Engineer: The target is the acyl-CoA thioester hydrolase YbgC from Planctomycetota: MLTGEIQIRVRYAETDRMGLLHHANYLVYFEQARTELLRGRHASYKELEDQGYFLVVAKAEVKFKNPAHYDDVLTIRTTVTRTSAVRLEHKYEVFRDGVLITEGATTLACVGRDGKLREMPQWLSETK

The starting design is an 89-residue minibinder: GPLSDEEYERIYEEALEEFAASLERRPEDFDGSDVEVMLFVLGSRLRLRRYAEFAAELDFRDLAGLSGAELRRLFEEYAPRMVEAARAQ

Co-folded model of the target and the binder:
């Protein structure tokens, strides 16, 4: 399975008055993580989009186990869990100091510039 | 709704054609989750504001291991309902 890691430091602007990371930011972190995962394969969303392939989020799930705080350094491990001709699924594991604090999953659908369903390039749809 | 009757029909027919083509070419990993994605894209094209209601139903379905006939029934169960809901907006 294709997997990779990035590190993100929680910024003050991402936290609430209690210093806790606002949960919506996990979706932004997941996007950053899967973007870098693809870049590790010498590809990019920009290149796909220039070729007319757009990956849109059809479903997202997040399970919060422990809160994150301002200035925490989070390791986000991203794994491609399933693919098909039109679908790309990822799971995300968020660690702080080696402890799993949050889990997530996304399902992406491939569409063209017109918003119609489009099959991904074979090299991407065969990723596991 | 925000589209003409002709546009609703065209969008539905294109989605049906996409589904039928995918089922016919069916790689071994084409399954109910792919139909779910197709319905999501259909909802987007229809400008369906309440797609979440259909998504909630789909979350309770077992989408793994479906036969071709079951995949067809799944698409046919939801796609016409979504079109009708979009027309009623």
């Amino acid at each position: 399975m294709l997997t990779g890691e990035i590190q993100i430091r929680v910024r003050y602007a991402e936290t609430d008055r209690m210093g806790l990371l606002h949960h919506a930011n996990y979706l932004v972190y997941f996007e950053q993580a899967r973007t870098e995962l693809l870049r590790g394969r010498h590809a990019s969303y920009k290149e796909l989009e220039d070729q007319g392939y757009f990956l849109v989020v059809a479903k997202a799930e997040v399970k919060f186990k422990n809160p994150a705080h301002y200035d925490d350094v989070l390791t986000i491990r991203t794994t491609v869990t399933r693919t098909s001709a039109v679908r790309l699924e990822h799971k995300y594991e968020v660690f702080r100091d080696g402890v799993l604090i949050t889990e997530g999953a996304t399902t992406l659908a491939c569409v063209g510039r017109d918003g119609k369903l489009r099959e991904m390039p074979q090299w991407l749809s065969e990723t596991k | 709704g925000p589209l003409s009757d002709e546009e609703y029909e065209r969008i539905y027919e294109e989605a049906l054609e996409e589904f039928a083509a995918s089922l016919e070419r069916r790689p071994e990993d084409f399954d109910g989750s792919d139909v779910e994605v197709m319905l999501f894209v259909l909802g987007s094209r229809l400008r369906l504001r309440r797609y979440a209601e259909f998504a909630a139903e789909l979350d309770f379905r077992d989408l793994a291991g479906l036969s071709g006939a079951e995949l067809r029934r799944l698409f046919e169960e939801y796609a016409p309902r979504m079109v009708e809901a979009a027309r009623a907006q």

Where do they meet?

Analyst: On target strands and loops where hydrophobic Val57, Ala58, Ala109, Val111 and Leu117 lie among charged Lys59, Arg82, Arg87, Lys116 and Glu119. The binder's second helix supplies most of the contacts. Nothing here is assayed; all structures and effects on binding are computed predictions.

Engineer: The first round mutates binder Glu14 to Ala and Phe40 to Ser. Glu14 grazes target Lys116, and Phe40 rests on target Val57 and Ala58. Would this be a step backward?

Analyst: Yes, predicted binding worsens greatly, and no reliable bound arrangement emerges. Serine probably cannot cover the strand as an aromatic ring does, though this pair cannot separate the mutations' effects.

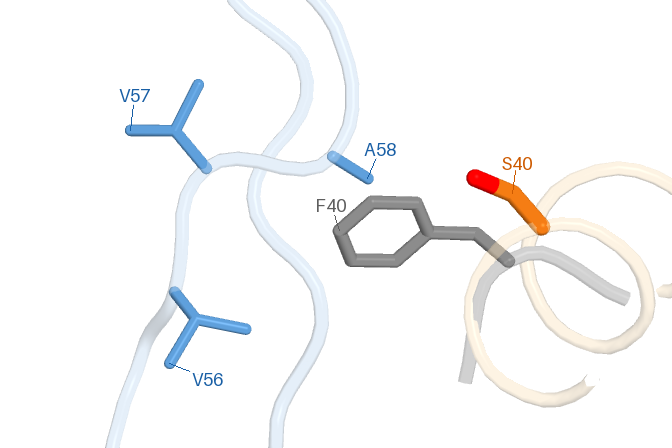
Binder Phe40 to Ser beside target Val56, Val57 and Ala58, with the old side chain gray, the new one orange and target residues blue. Throughout, dashed lines are the polar contacts of just the one model drawn; the text goes by what most predictions agree on, which may be fewer bonds.

Engineer: Next, binder Asp31 to Asn and Val41 to Trp. Asp31 forms salt bridges with target Arg82 and Arg87, while Val41 sits against target Val111 and Leu117. Does this variant outperform the incumbent?

Analyst: No, it is predicted to underperform badly, with its placement uncertain. Asparagine gives up the negative charge, and tryptophan may be too large for a valine's space. Either could be responsible.

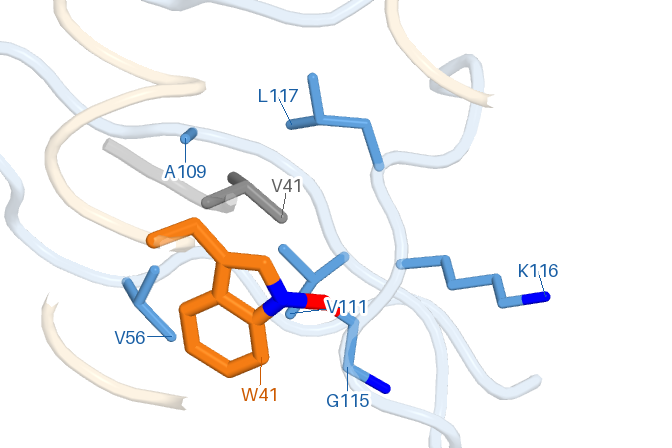
Binder Val41 to Trp near target Val56, Ala109, Val111 and Leu117.

Engineer: What happens when the binder carries Asp34 to Ala and Val41 to Leu? Asp34 hydrogen-bonds to target Ser84 and pairs with target Arg87; Val41 has those same hydrophobic neighbors.

Analyst: Predicted binding deteriorates sharply, leaving no trustworthy complex. Alanine cannot make either polar interaction, and leucine may crowd the patch, but neither is tested alone.

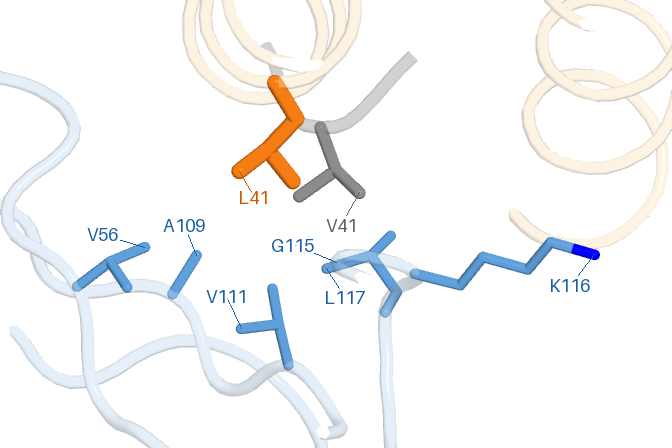
Binder Val41 to Leu near target Ala109, Val111 and Leu117.

Engineer: Binder Ser33 lies against target Arg87, and binder Arg45 against target Gly115 and Lys116. What do Ser33 to Trp and Arg45 to Gln do to affinity?

Analyst: They leave predicted affinity about level, so the start stays. Trp33 still meets target Arg87, and Gln45 keeps target Lys116. Binder Asp34 and Val41 gain contact with target Val86 and Lys116 respectively, but binder Asp31 loses its bridge to target Arg82, and binder Arg10 nears the like-charged target Lys116. Gains and losses may cancel.

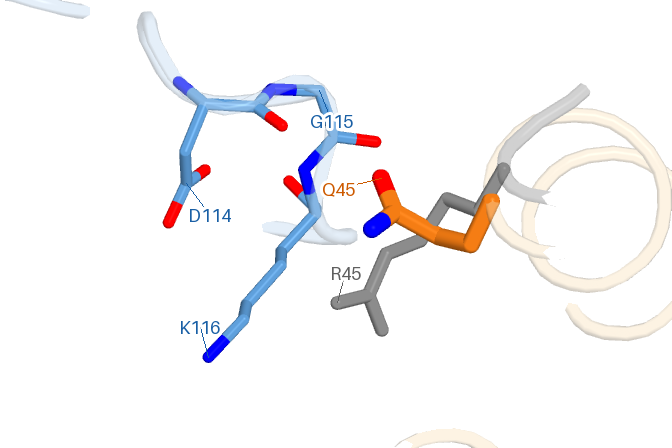
Binder Arg45 to Gln beside target Asp114, Gly115 and Lys116.

Engineer: Would binder Arg45 to Lys alone, at that contact with target Gly115 and Lys116, be a step backward?

Analyst: Yes, modelled binding worsens greatly, and the binder has no dependable position. Positive charge is evidently not enough. Arginine and glutamine both end in flat, hydrogen-bonding groups that may suit this loop better, although glutamine appears only alongside another mutation.

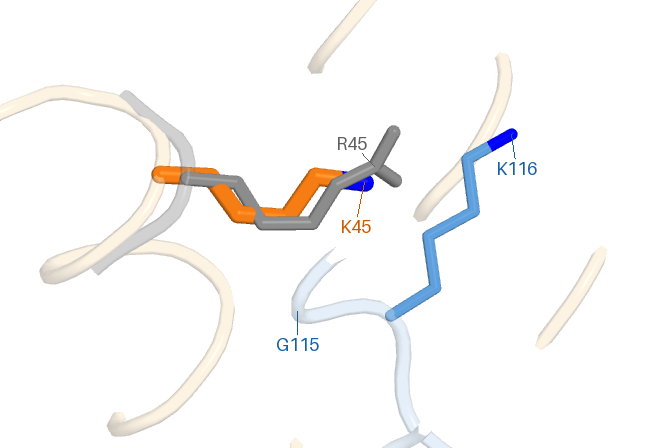
Binder Arg45 to Lys beside target Gly115 and Lys116.

Engineer: Binder Phe40 to Asn replaces the ring lying on target Val57 and Ala58. Does that outperform the incumbent?

Analyst: No, its predicted binding falls far short, with no convincing docked structure. This single mutation shows that Phe40 matters, probably because a small polar side chain cannot replace its hydrophobic surface.

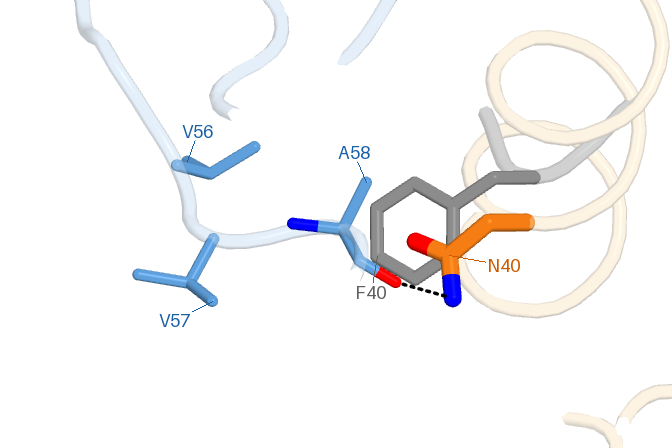
Binder Phe40 to Asn facing target Val56, Val57 and Ala58.

Engineer: What happens with binder Val37 to Ile and Met82 to Phe? Val37 nestles against target Arg87 and Ala109; Met82, in the fourth helix, has no lasting target contact.

Analyst: Binding is expected to deteriorate, and the new contacts cannot be trusted. Isoleucine might overfill the interface, or phenylalanine might disturb the binder's own fold.

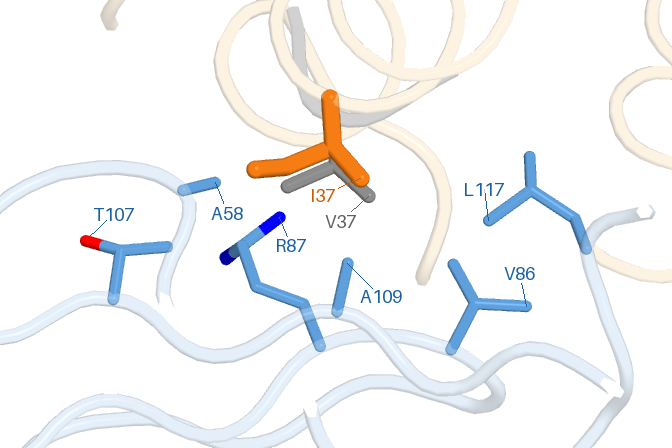
Binder Val37 to Ile among target Ala58, Arg87, Thr107 and Ala109.

Engineer: What do binder Asp34 to Leu and Glu36 to Leu do to affinity? Asp34 engages target Ser84 and Arg87, and Glu36 pairs with target Lys59.

Analyst: They reduce predicted affinity severely, and no clear binding mode remains. Leucines offer nothing to the target's positive charges, a plausible cause, though each mutation's share is unknown.

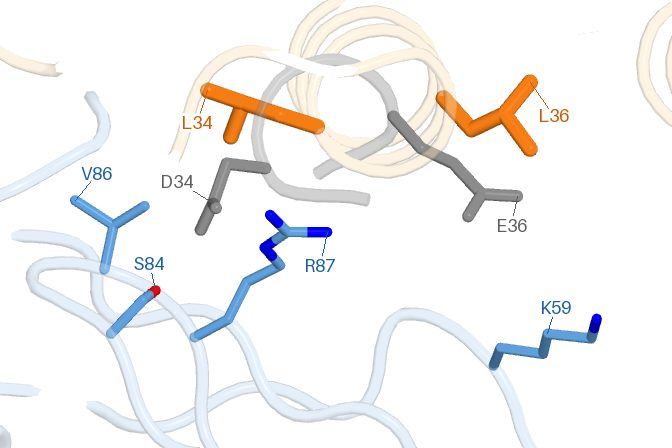
Binder Asp34 to Leu and Glu36 to Leu with target Lys59, Ser84, Val86 and Arg87.

Engineer: Binder Tyr8, in the first helix, makes no consistent contact with the target. Would Tyr8 to Arg be a step backward?

Analyst: No, in the predictions it is more like standing still. Arginine does not engage the target either, which probably explains the indifference. The start remains the incumbent.

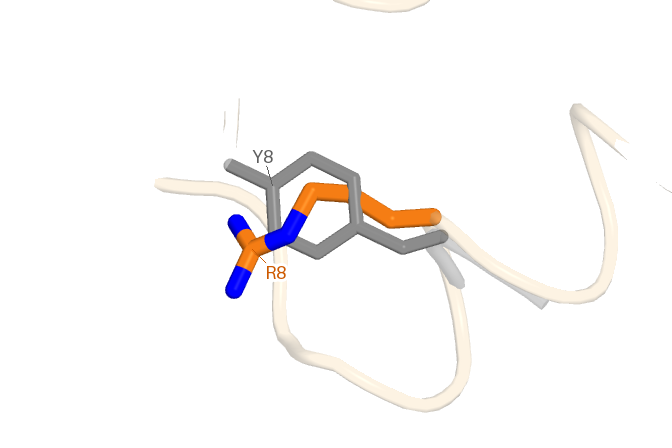
Binder Tyr8 to Arg, with no target residue near enough to draw.

Engineer: Now binder Asp34 to Ile, at target Ser84 and Arg87, together with Phe40 to Trp, over target Val57 and Ala58. Does this outperform the incumbent?

Analyst: No, it is computed to underperform, and its docking is unresolved. Isoleucine cannot reproduce aspartate's polar bonds, and the larger ring may fit poorly. Whether tryptophan alone would be tolerated stays open.

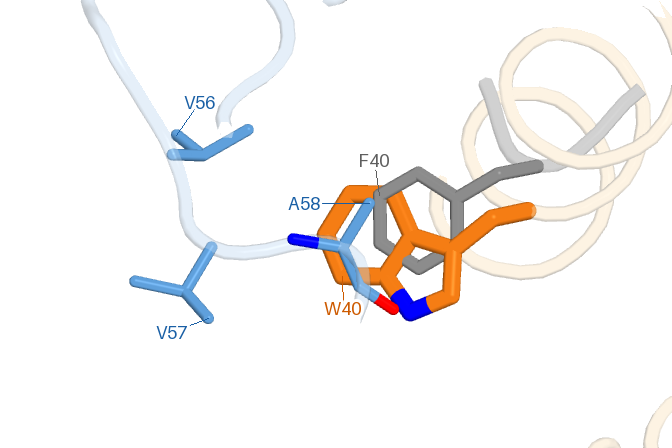
Binder Phe40 to Trp facing target Val56, Val57 and Ala58.

Engineer: What happens when binder Ser33, which leans on target Arg87, becomes Gly?

Analyst: Predicted binding improves, making this the new incumbent. Gly33 only brushes target Arg87, but binder Asp29 gains a salt bridge to target Arg82, and binder Asp34 settles against target Val86. Glycine may let the start of the helix and the preceding loop adjust. Simple relief of crowding is less convincing, since the variant with tryptophan here holds level.

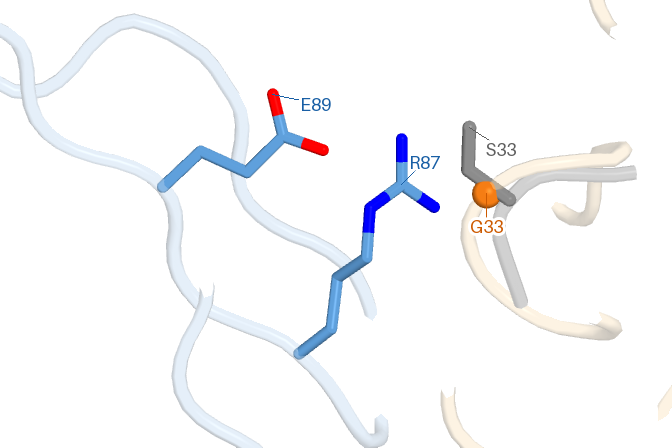
Binder Ser33 to Gly near target Arg87 and Glu89.

Engineer: With Gly33 carried forward, what does binder Glu18 to Asp do to affinity? Glu18, in the first helix, just reaches target Lys116 and Leu117.

Analyst: It leaves predicted affinity essentially alone and is not adopted in this round. Asp18 skims target Leu117, and binder Asp29 gains a hydrogen bond to the backbone of target Ala85. So marginal a position seems to accept either acid.

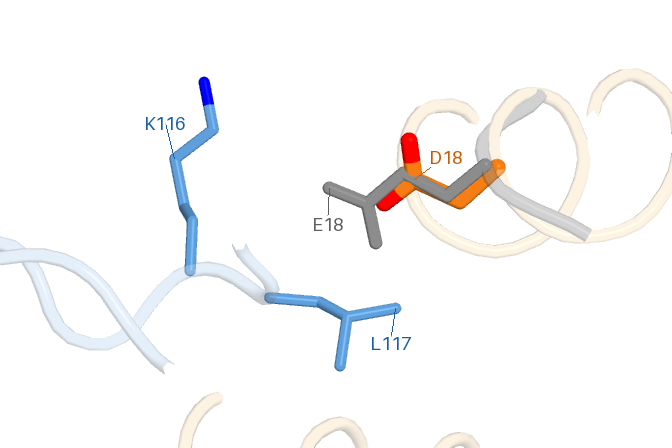
Binder Glu18 to Asp near target Lys116 and Leu117.

Engineer: Would binder Glu36 to Asp, shortening the partner of target Lys59, be a step backward?

Analyst: No, modelled binding hardly moves, and the incumbent stays. The salt bridge survives, suggesting that either length can reach, and binder Glu14 comes to rest on target Lys116.

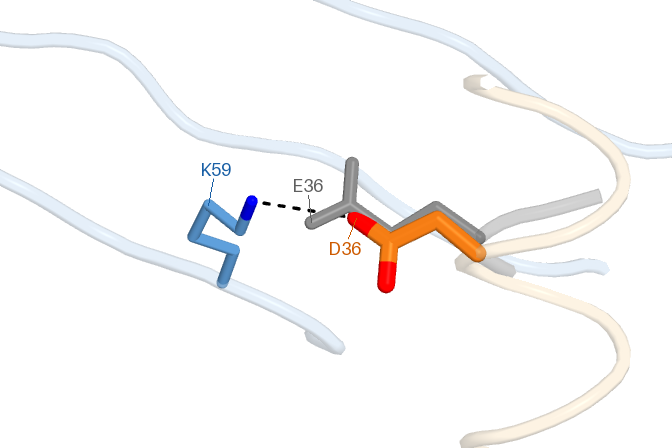
Binder Glu36 to Asp beside target Lys59.

Engineer: This round combines binder Glu18 to Asp with Ser22 to Val. Glu18 lightly contacts target Lys116 and Leu117, and Ser22 grazes target Glu119. Does the pair outperform the incumbent?

Analyst: Yes, it is predicted to bind better, and both mutations are kept. Val22 lies against target Val86 and Glu119, while Asp18 stays peripheral. Binder Glu14 trades a salt bridge with target Lys116 for packing, and binder Asp29 loses its bridge to target Arg82. Since Asp18 alone is neutral, valine probably supplies the gain by extending the hydrophobic contact.

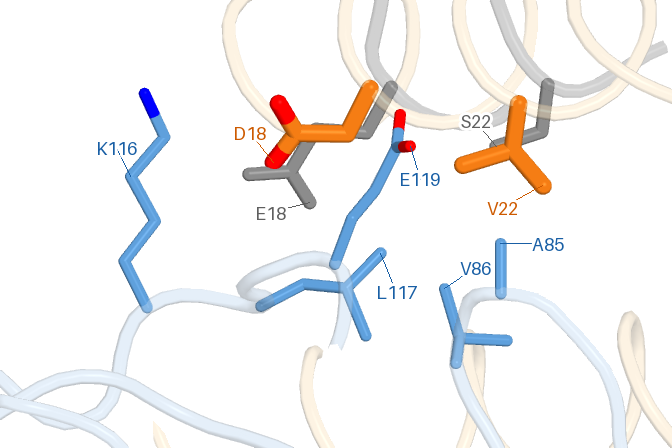
Binder Ser22 to Val and Glu18 to Asp with target Val86, Lys116, Leu117 and Glu119.

Engineer: Binder Arg26, in the loop after the first helix, forms a salt bridge with target Glu126. What happens with Arg26 to Asn?

Analyst: Binding is expected to improve, and Asn26 joins the incumbent. It makes only glancing contact with target Ala85 and Glu119. Binder Asp29 regains target Arg82, while binder Glu36 loses its bridge to target Lys59. The loop may sit more favorably, but the contacts do not clearly explain the gain.

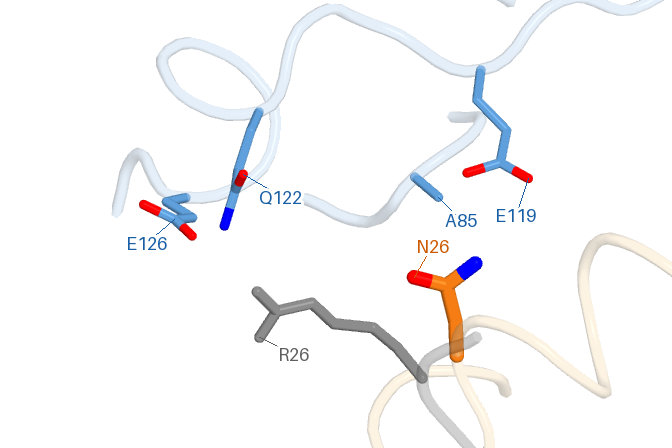
Binder Arg26 to Asn near target Ala85, Glu119, Gln122 and Glu126.

Engineer: What do binder Val22 to Ser and Pro80 to Arg do to affinity? Val22 touches target Val86 and Glu119; Pro80, in the fourth helix, has no regular target partner.

Analyst: They reduce predicted affinity greatly. Ser22 hydrogen-bonds to target Glu119 but loses target Val86, and binder Asp29 adds a backbone hydrogen bond with target Arg82. Arg80 stays off the interface. Lost hydrophobic packing is the likelier cause, though an effect of Arg80 on the fold cannot be excluded.

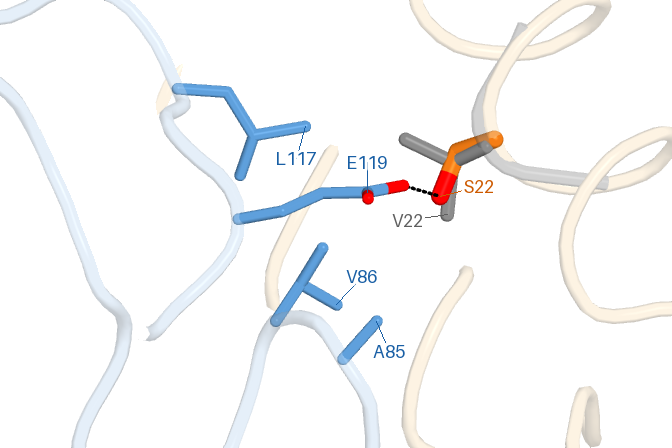
Binder Val22 to Ser near target Ala85, Val86, Leu117 and Glu119.

Engineer: Binder Arg25, in the first helix, pairs with target Glu119. Would Arg25 to Lys be a step backward?

Analyst: Yes, predicted binding worsens, so arginine stays. Lysine keeps the salt bridge, so the contacts alone do not explain the drop. Arginine's broader charged group may hold the carboxylate with better geometry.

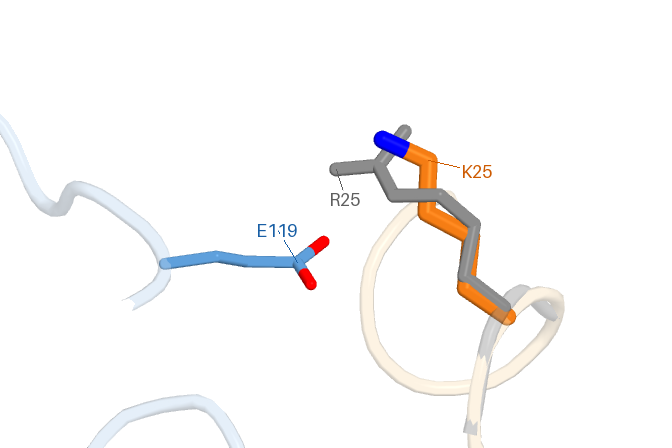
Binder Arg25 to Lys beside target Glu119.

Engineer: Which design is best overall?

Analyst: The one carrying Glu18 to Asp, Ser22 to Val, Arg26 to Asn and Ser33 to Gly: GPLSDEEYERIYEEALEDFAAVLERNPEDFDGGDVEVMLFVLGSRLRLRRYAEFAAELDFRDLAGLSGAELRRLFEEYAPRMVEAARAQ

It is predicted to bind far better than the start, with a confidently modelled interface.

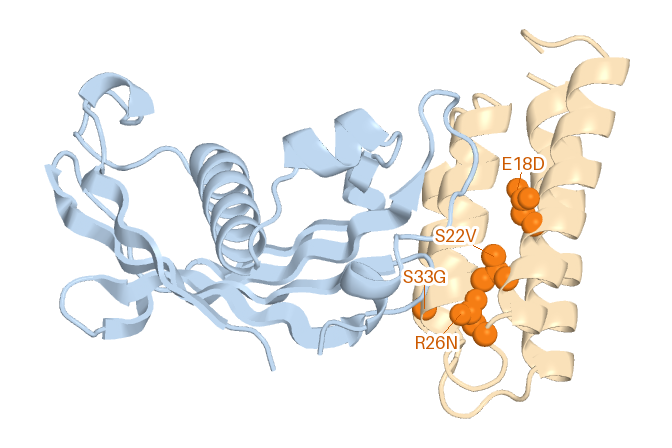
The whole final complex, with the target pale blue, the binder pale orange and side chains that differ from the start as orange spheres.

Engineer: What does this target want from a binder?

Analyst: The predictions favor a hydrophobic face on the second helix: Val37 against target Arg87, Met38 on target Leu117, Phe40 over target Ala58, and Val41 against target Val111 and Leu117. Binder Val22 extends the packing to target Val86.

Around that face they favor complementary charges. Binder Asp29, Asp31 and Asp34 meet the basic patch of target Arg82 and Arg87, binder Asp59 pairs with target Lys59, and binder Arg25 with target Glu119. They also favor binder Arg45 along target Gly115 and Lys116, with glycine at binder position 33 and asparagine at 26.

In the binder, they argue against small polar residues at 40 and lysine at 25 or 45. Removing the acid at 34, enlarging Val37 or Val41, and returning to serine at 22 also look unfavorable, although that evidence comes from paired mutations.